The target is a ClpA/ClpB-like protein from Dinghuibacter, and the sequence used here may be a single domain of it. The site is a surface of helices and neighbouring loops, where nonpolar side chains lie beside polar and charged ones.

The target sequence is: MPNPFSARAKEVLSFASEEAIRLDDHTLDTEHLLLGLIRQGNNYALTSFRHAHIDLDKLWKEAESASLLRGHSRRKPDLRLPLSRTATKVLERAEREARSLQSALIEPEHLVLALLRHKRNRAARILEQFSLGYEEFLRNLR

The starting design, a 77-residue minibinder, is: RIPASIRRFFREILREQYHARLEEYKEIKKKVRRNGSKEDKREARRLKIIMKALRRWIDAFSEDEEEEEEEEEEEEE

Predicted complex (target, then binder):
Amino acid sequence: MPNPFSARAKEVLSFASEEAIRLDDHTLDTEHLLLGLIRQGNNYALTSFRHAHIDLDKLWKEAESASLLRGHSRRKPDLRLPLSRTATKVLERAEREARSLQSALIEPEHLVLALLRHKRNRAARILEQFSLGYEEFLRNLR
Amino acid sequence: RIPASIRRFFREILREQYHARLEEYKEIKKKVRRNGSKEDKREARRLKIIMKALRRWIDAFSEDEEEEEEEEEEEEE
């Protein structure tokens, strides 16, 4: 496995999958990654969100809302792959973010950096509503 | 199309999650048999729904992997 995911990053993905299932969504997408981050609870991405004064309860509600809006399309959703193309690209790009920061493991903060580097995803749009972009998030990690 | 390495990685995560939830399900079912509250019964149902969905996702990735083994022209090496 090139660039292994850390235990915390794996937990984020596991929780994101369960949140997608809870919200009756048949595909894990980027808004579920935000739910997984919050649910995992002990990671530097959340530390950075707190430094940016992001209200985690509001962030949670925005991510849930994005998932529920997508769920309106109910045409044989169980035939879809369980991971969206956008979420797949985020996972691939997280390796680059980890290397850029000289990390041996892909951590939850690298997932967020990957989200923010490619702005055309729901999680990034939600984070922009909280005035959080790539450079500010990176600064707040430190 | 999801790259093969990501499919195998995510399937492994889902399998680990499934087994963790199965252990929780076994424990909550014991509570339901002995002295089950409405909350315990509701949790048991929730776990069963999660496990069924996780199994479906795991199976979807397994089928894709078998198909992907024959598509070597997609690899950039």

All structures and binding outcomes described here come from computation, not measurement. The binder meets the site with two helices and its N-terminal loop. Each step edits the best design so far, called the parent. Edited residues always belong to the binder, and the residues they touch belong to the target.

The first step combines R1W, L14N and R21L. Arg1 has no steady contact, Leu14 grazes Ser17, and Arg21 forms a salt bridge with Glu18 while lying near the like-charged Arg39. By the model, the variant is less likely to bind. Its pose is uncertain, but leucine cannot form the salt bridge, which may contribute to the loss.

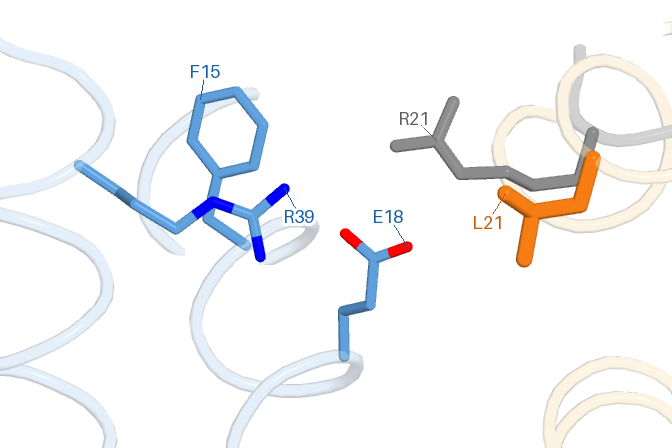
R21L beside target Phe15, Glu18 and Arg39, with the old side chain in gray, the new one in orange and the target's residues in blue. Only one of the repeated predictions is pictured each time, with dashes for its possible hydrogen bonds; some don't hold up in repeat predictions, and the text doesn't count them.

Step 2 makes I6Y, F10V and A60F. Ile6 rests on Leu91 and Glu92, Phe10 lies against Leu28 and Leu83, and Ala60 just reaches Pro82. The result is a large predicted loss, with no reliable placement of the binder. Valine may underfill the space between the leucines, or either new ring may crowd its neighbours.

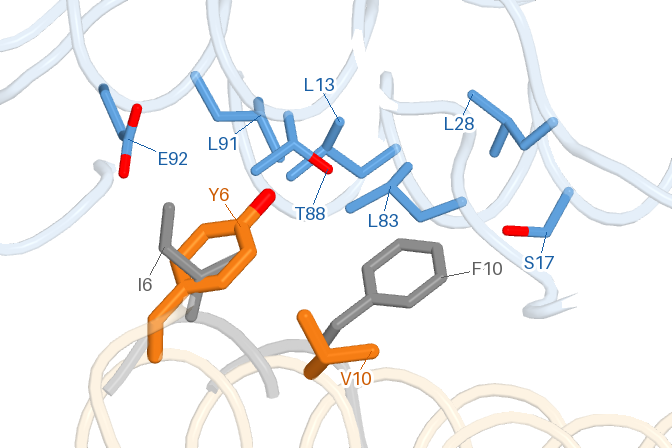
I6Y and F10V, laid onto the parent's pose, near target Leu28, Leu83, Leu91 and Glu92.

Step 3 brings I50M, L54K and R56H to the second helix, where Ile50 touches Glu18, Leu54 touches Ile21, and Arg56 has no lasting partner. The variant comes out behind in the prediction and has no dependable pose. A charged lysine against nonpolar Ile21 is one plausible cause.

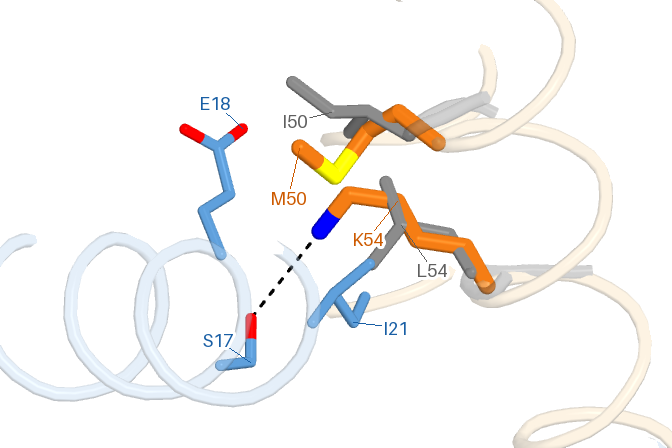
L54K and I50M with target Ser17, Glu18 and Ile21.

In step 4 the edits are R1M, Q17D and R46Y. Neither arginine holds a steady contact, while Gln17 packs against Ser14 and Glu18 and hydrogen-bonds to both. The variant is expected to be a much stronger binder and becomes the parent. Met1 brushes Arg85, Tyr46 brushes Glu18 and Arg39, and the binder's Ile2 and Ile50 gain contacts with Thr88 and Ile21, respectively. Asp17 keeps the packing but loses the hydrogen bonds and puts a negative charge near Glu18. These contacts do not readily explain so large a gain, and no single edit can be credited.

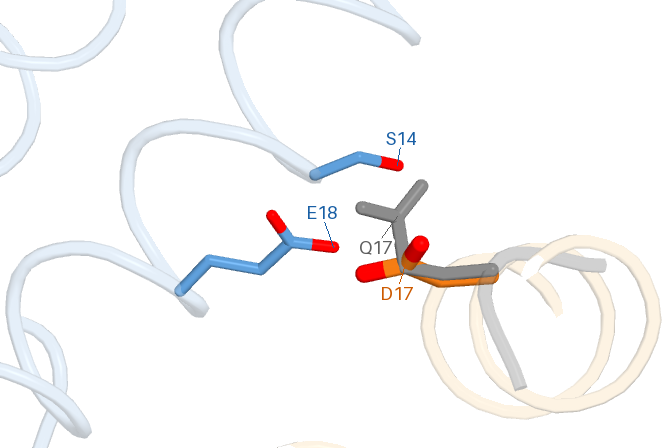
Q17D with target Ser14 and Glu18.

Step 5 tries M1V, I13K and F61Y. Met1 lightly touches Arg85, Ile13 sits against Lys10, Leu13 and Ser14, and Phe61 lies on Pro82. The model makes this variant far less likely to bind and cannot place it with confidence. A lysine at position 13 would bring positive charge into a packed spot near the target's Lys10, a possible reason, though the other edits may share the blame.

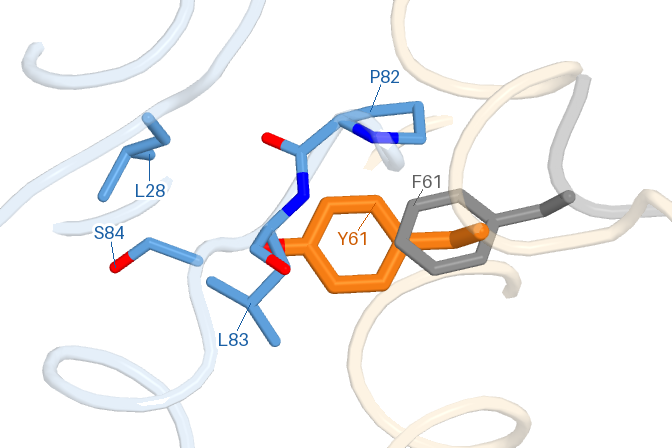
F61Y, laid onto the parent's pose, near target Leu28, Pro82, Leu83 and Ser84.

Step 6 is the single edit A60I, at an alanine that only skims Pro82. The outcome is a predicted loss. Ile60 does pack against Pro82, so added contact is not necessarily helpful. The position may have little spare room, which would also fit the result with phenylalanine in step 2.

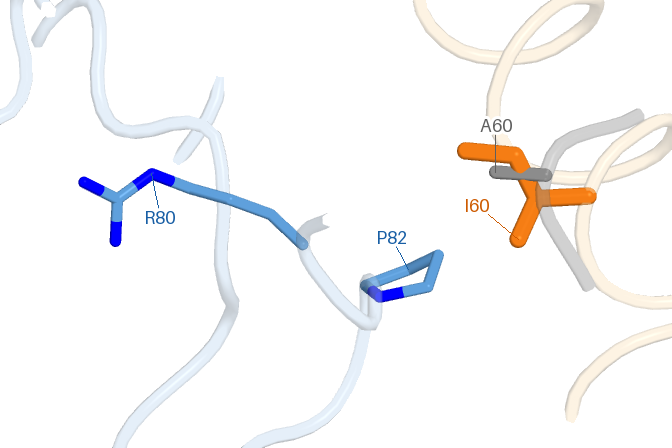
A60I with target Arg80 and Pro82.

Step 7 pairs R21G with L54K, replacing the arginine that bridges to Glu18 and the leucine that covers Ile21. The variant falls far behind in the prediction, and its pose is unresolved. Glycine removes the salt bridge and may loosen the first helix, while lysine again puts a charge beside a nonpolar partner.

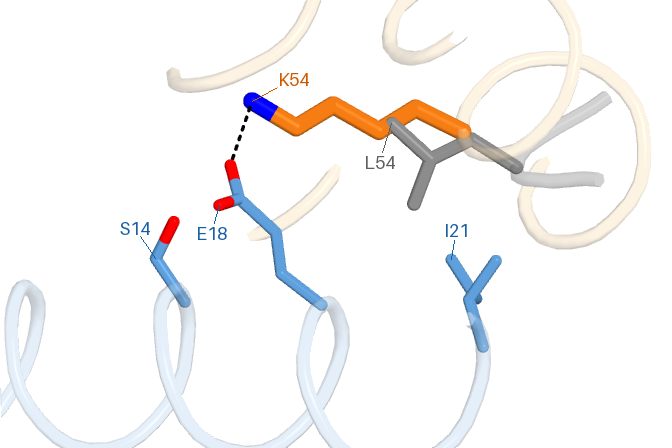
L54K with target Ser14, Glu18 and Ile21.

Step 8 introduces A53L and W57F. Ala53 touches Ile21, and Trp57 spreads across Ser17, Ala20, Ile21, His26, Thr27, Leu28 and Pro82. This design is expected to be a much weaker binder. Leu53 still meets Ile21, but Phe57 retains only Ser17, Ile21 and Leu28, and contacts shift along the binder's N-terminal loop and first helix. The smaller ring probably fills the pocket less well, although the added bulk at position 53 may also matter.

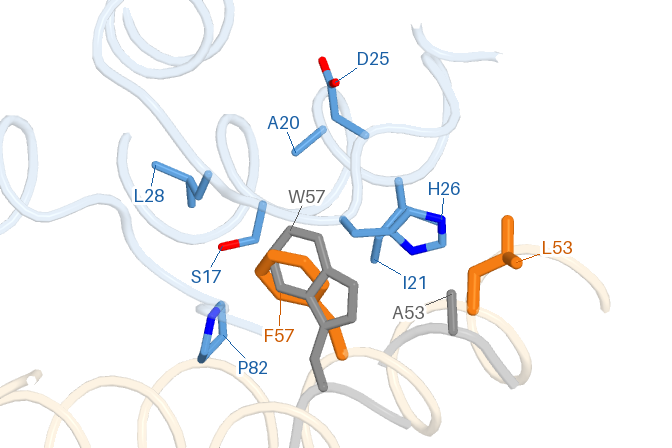
W57F and A53L with target Ser17, Ala20, Ile21, His26, Leu28 and Pro82.

Step 9 changes that same broadly packed tryptophan on its own, with W57N. A large predicted loss follows. Asn57 makes only a glancing contact with Pro82, which suggests that a small polar side chain leaves an important pocket empty.

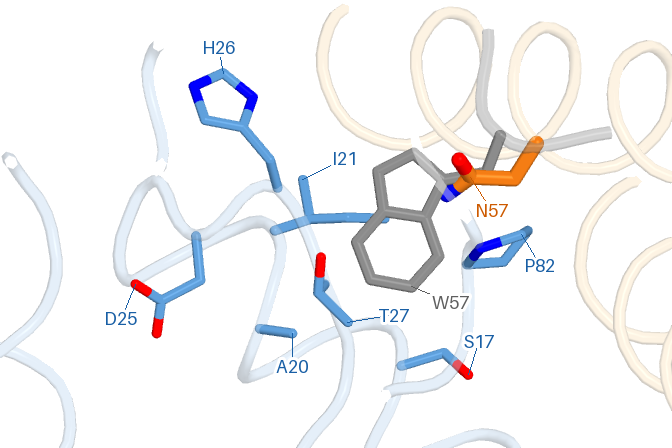
W57N with target Ser17, Ala20, Ile21, His26, Thr27 and Pro82.

Step 10 makes I13V, where the isoleucine lies against Lys10, Leu13 and Ser14. By the model, the variant is more likely to bind, and it becomes the parent. Val13 keeps Leu13 and Ser14, though in this structure it no longer packs against Lys10. Valine is also branched and nonpolar but is one carbon smaller, so it may let the helix settle more comfortably on the target.

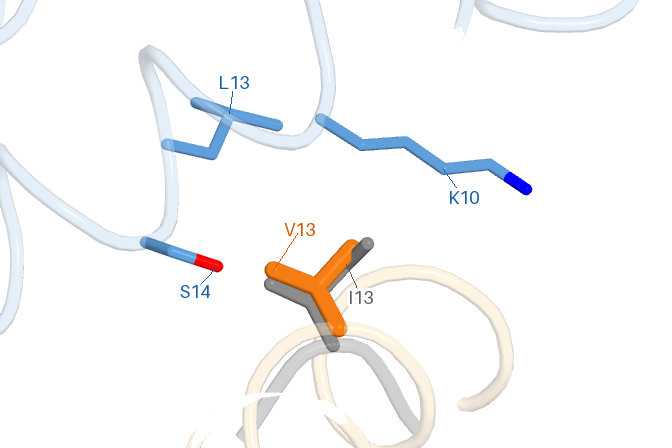
I13V with target Lys10, Leu13 and Ser14.

Step 11 couples W57F with E76D. Trp57 still fills its pocket, reaching from Ser17 to Pro82, and Glu76 has no steady partner. The variant comes out far behind in the prediction. Phe57 touches only Ser17, Ile21 and His26, and contact with the target's Leu13 passes from the binder's Val13 to its Phe10. Since Asp76 also stays clear of the target, the smaller ring is the likelier cause.

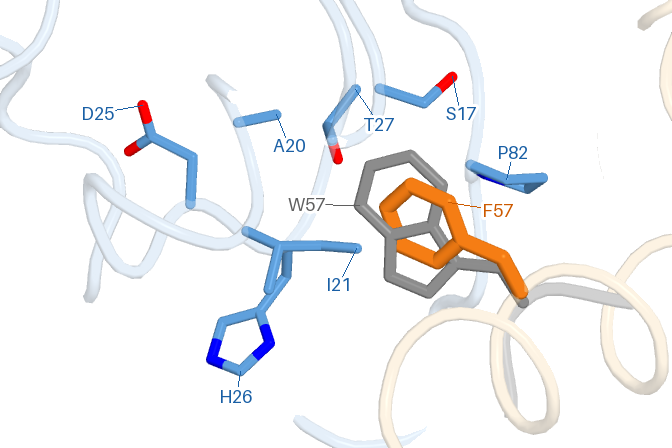
W57F with target Ser17, Ala20, Ile21, His26, Thr27 and Pro82.

In step 12, A53G and F61L alter an alanine resting on Ile21 and a phenylalanine resting on Leu81 and Pro82. The pair gives a predicted gain, and both edits are carried forward. Gly53 now hardly reaches Ile21, Leu61 keeps Pro82, and the binder's Pro3 gains a contact with Thr88. Trimming either side of the binder's Trp57 may help the helix seat, but the two effects cannot be separated.

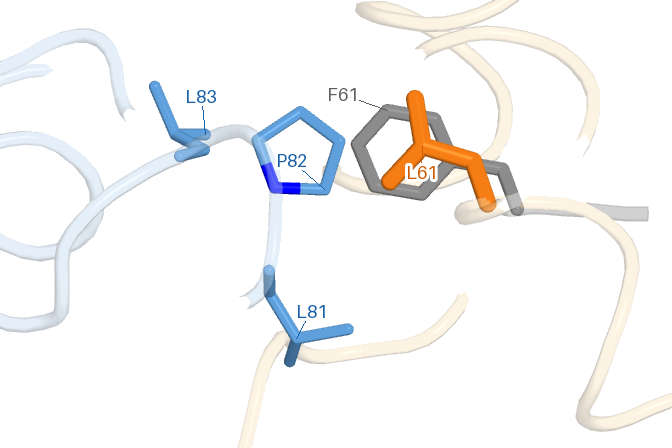
F61L with target Leu81, Pro82 and Leu83.

Step 13 consists of I2R, D17E and R21K. Ile2 lies on Leu81, Asp17 on Ser14 and Glu18, and Arg21 bridges to Glu18. The prediction is about level, so the parent stays. Lys21 preserves the salt bridge, and Glu17 hydrogen-bonds to Ser14 while remaining near Glu18. Arg2 only brushes Glu92, but the binder's Met1 picks up Pro4, Phe5 and a backbone hydrogen bond to Glu95. The charges at positions 17 and 21 are conserved, and the N-terminal loop seems able to trade one set of contacts for another.

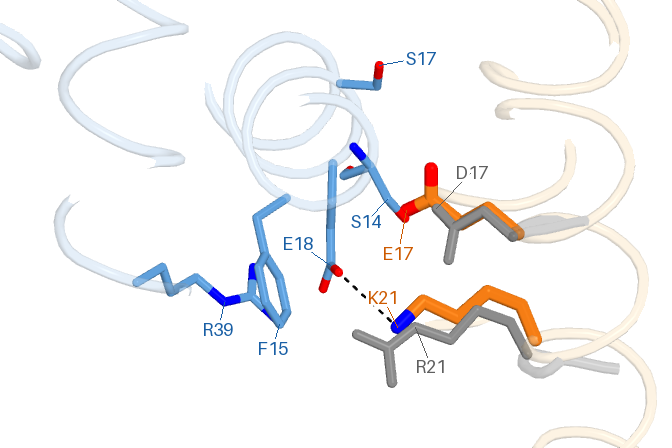
D17E and R21K with target Ser14, Glu18 and Arg39.

Step 14 edits the aromatic residues with F9L, F10Y and W57F. Phe9 touches Phe5, Lys10 and Leu13, Phe10 touches Leu28, Pro82 and Leu83, and Trp57 occupies its pocket. By the model, the variant is about as likely to bind as the parent, which is kept. Leu9 holds the same partners, Tyr10 keeps both leucines and hydrogen-bonds to Ser17, and Phe57 meets Ile21, His26 and Thr27. The cost of phenylalanine at position 57 therefore appears to depend on its surroundings. Tyr10 or the inherited edits from step 12 might compensate for it.

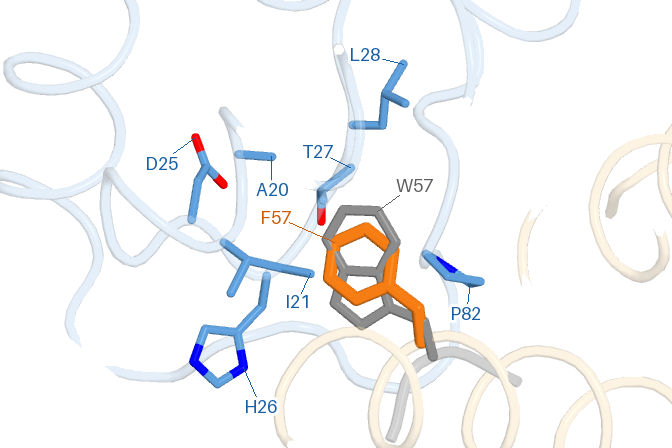
W57F with target Ala20, Ile21, His26, Thr27, Leu28 and Pro82.

Step 15 applies L14K, D17S and Y46W. Leu14 grazes Ser17, Asp17 packs against Ser14 and Glu18, and Tyr46 now rests on Arg22. The variant is expected to be a far weaker binder. Yet Lys14 hydrogen-bonds to Ser17, the binder's new Ser17 does so to Ser14 and Glu18, and Trp46 keeps Arg22. The binder's Ala60 loses Pro82, but the contacts offer no clear explanation. Hydrogen bonds may bring little when polar groups must shed water to form them.

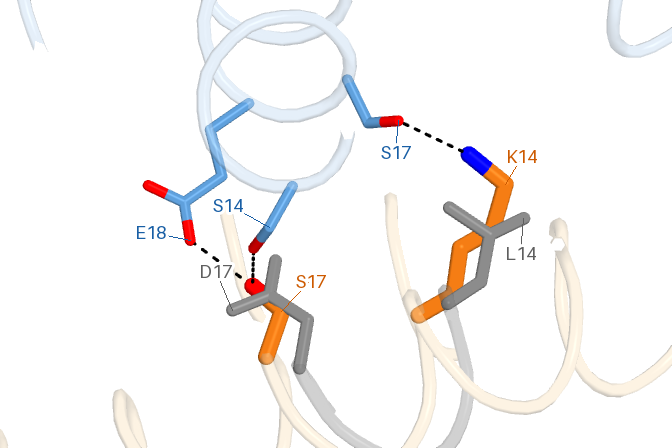
D17S and L14K with target Ser14, Ser17 and Glu18.

Step 16 revisits F9L and F10Y, together with K31R. Phe9 covers Phe5, Lys10 and Leu13, Phe10 covers Leu28, Pro82 and Leu83, and Lys31 has no regular partner. There is no clear predicted change, and the parent remains. Leu9 keeps only Phe5, Tyr10 retains its packing and again bonds to Ser17, and Arg31 stays off the interface. Both substitutions at the interface seem tolerated, with no sign of a net benefit.

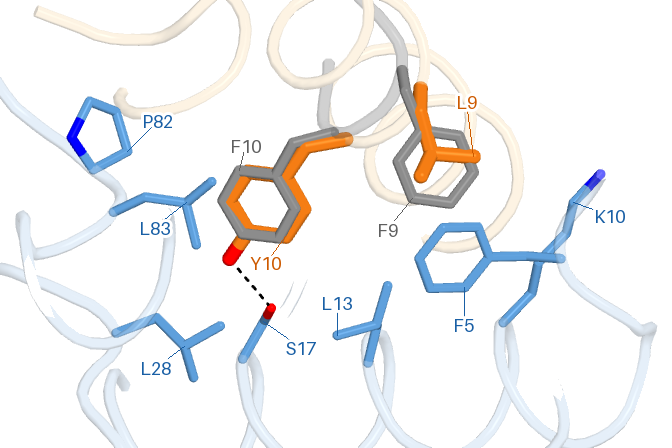
F10Y and F9L with target Phe5, Lys10, Leu13, Ser17, Leu28, Pro82 and Leu83.

Step 17 makes L14E and L54M, at the leucines that skim Ser17 and pack against Ile21, respectively. The variant is much less likely to bind, by the model. Glu14 gains a hydrogen bond to Ser17, but Met54 scarcely reaches Ile21, and the binder's Asp17 loses its packing on Glu18. Thinner cover over Ile21 may be responsible. Alternatively, Leu14 may support the binder's own fold or shield the interface from water.

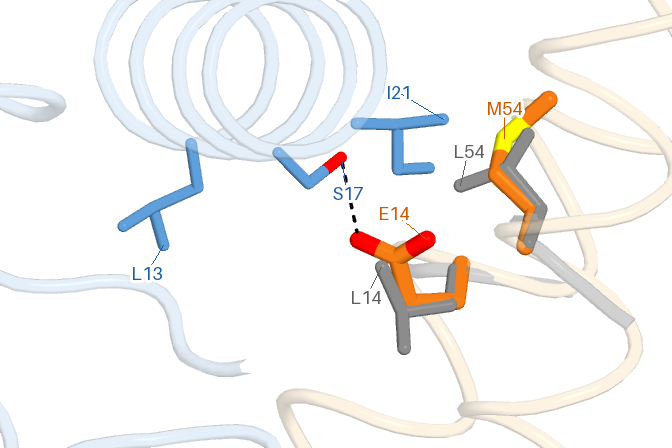
L54M and L14E with target Leu13, Ser17 and Ile21.

Step 18 combines F10P, L14Y and L61F. Phe10 sits against Leu28, Pro82 and Leu83, Leu14 lightly touches Ser17, and Leu61 lies on Pro82. The predicted loss is large, and no trustworthy pose emerges. Proline both removes the aromatic ring and tends to break a helix, making it the leading suspect.

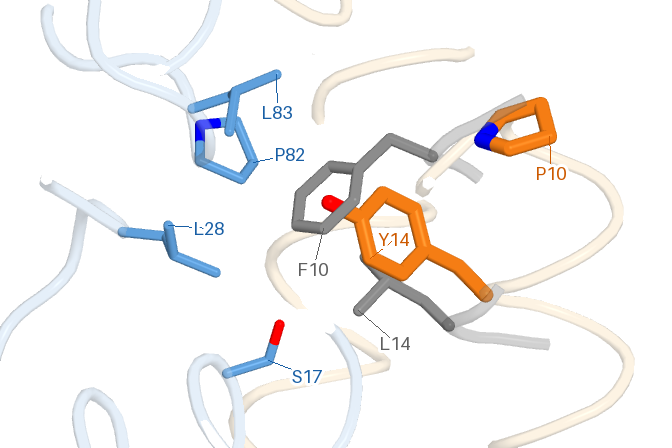
F10P and L14Y, laid onto the parent's pose, near target Ser17, Leu28, Pro82 and Leu83.

The best design overall is the one from step 12, carrying R1M, I13V, Q17D, R46Y, A53G and F61L. It is expected to be a much stronger binder than the starting design, and its interface is modelled with confidence.

Its sequence is: MIPASIRRFFREVLREDYHARLEEYKEIKKKVRRNGSKEDKREARYLKIIMKGLRRWIDALSEDEEEEEEEEEEEEE

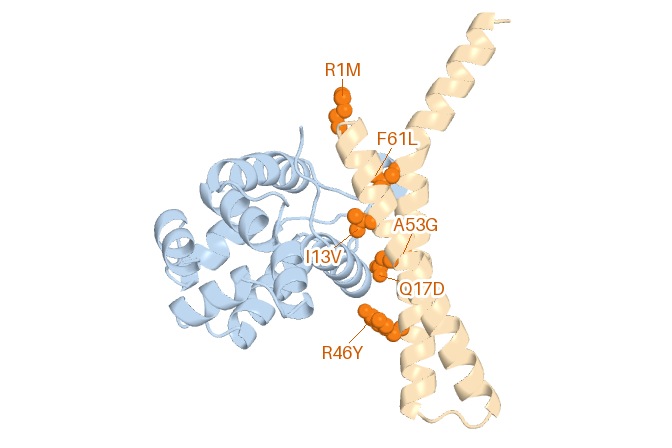
The final complex, with the target in pale blue, the binder in pale orange and the side chains that differ from the start as orange spheres.

Against this target, the predictions favor a largely nonpolar interface built around a big aromatic residue at binder position 57. Tryptophan best fills the pocket between the target's Ile21, His26, Leu28 and Pro82, whereas phenylalanine is tolerated in only one of the combinations tried and asparagine is strongly disfavored. Binder position 10 suits phenylalanine or tyrosine against the target's Leu28 and Leu83, and position 9 accepts phenylalanine or leucine. The binder's Ile6 and Leu54 extend the packing, and its Leu14 is worth keeping despite little direct contact, although none of these three is tested alone.

Around that core the predictions favor modest side chains on the binder: valine at 13, alanine at 60, and glycine at 53 together with leucine at 61. At the polar edge they favor arginine or lysine at position 21 to pair with the target's Glu18, and they accept an acidic residue at 17 despite the like charge nearby. They argue against extra bulk at 60 and, less directly, against charges at 13, 14 or 54 and proline at 10. Neither an added hydrogen bond nor an added contact is, by itself, a reliable sign of stronger predicted binding.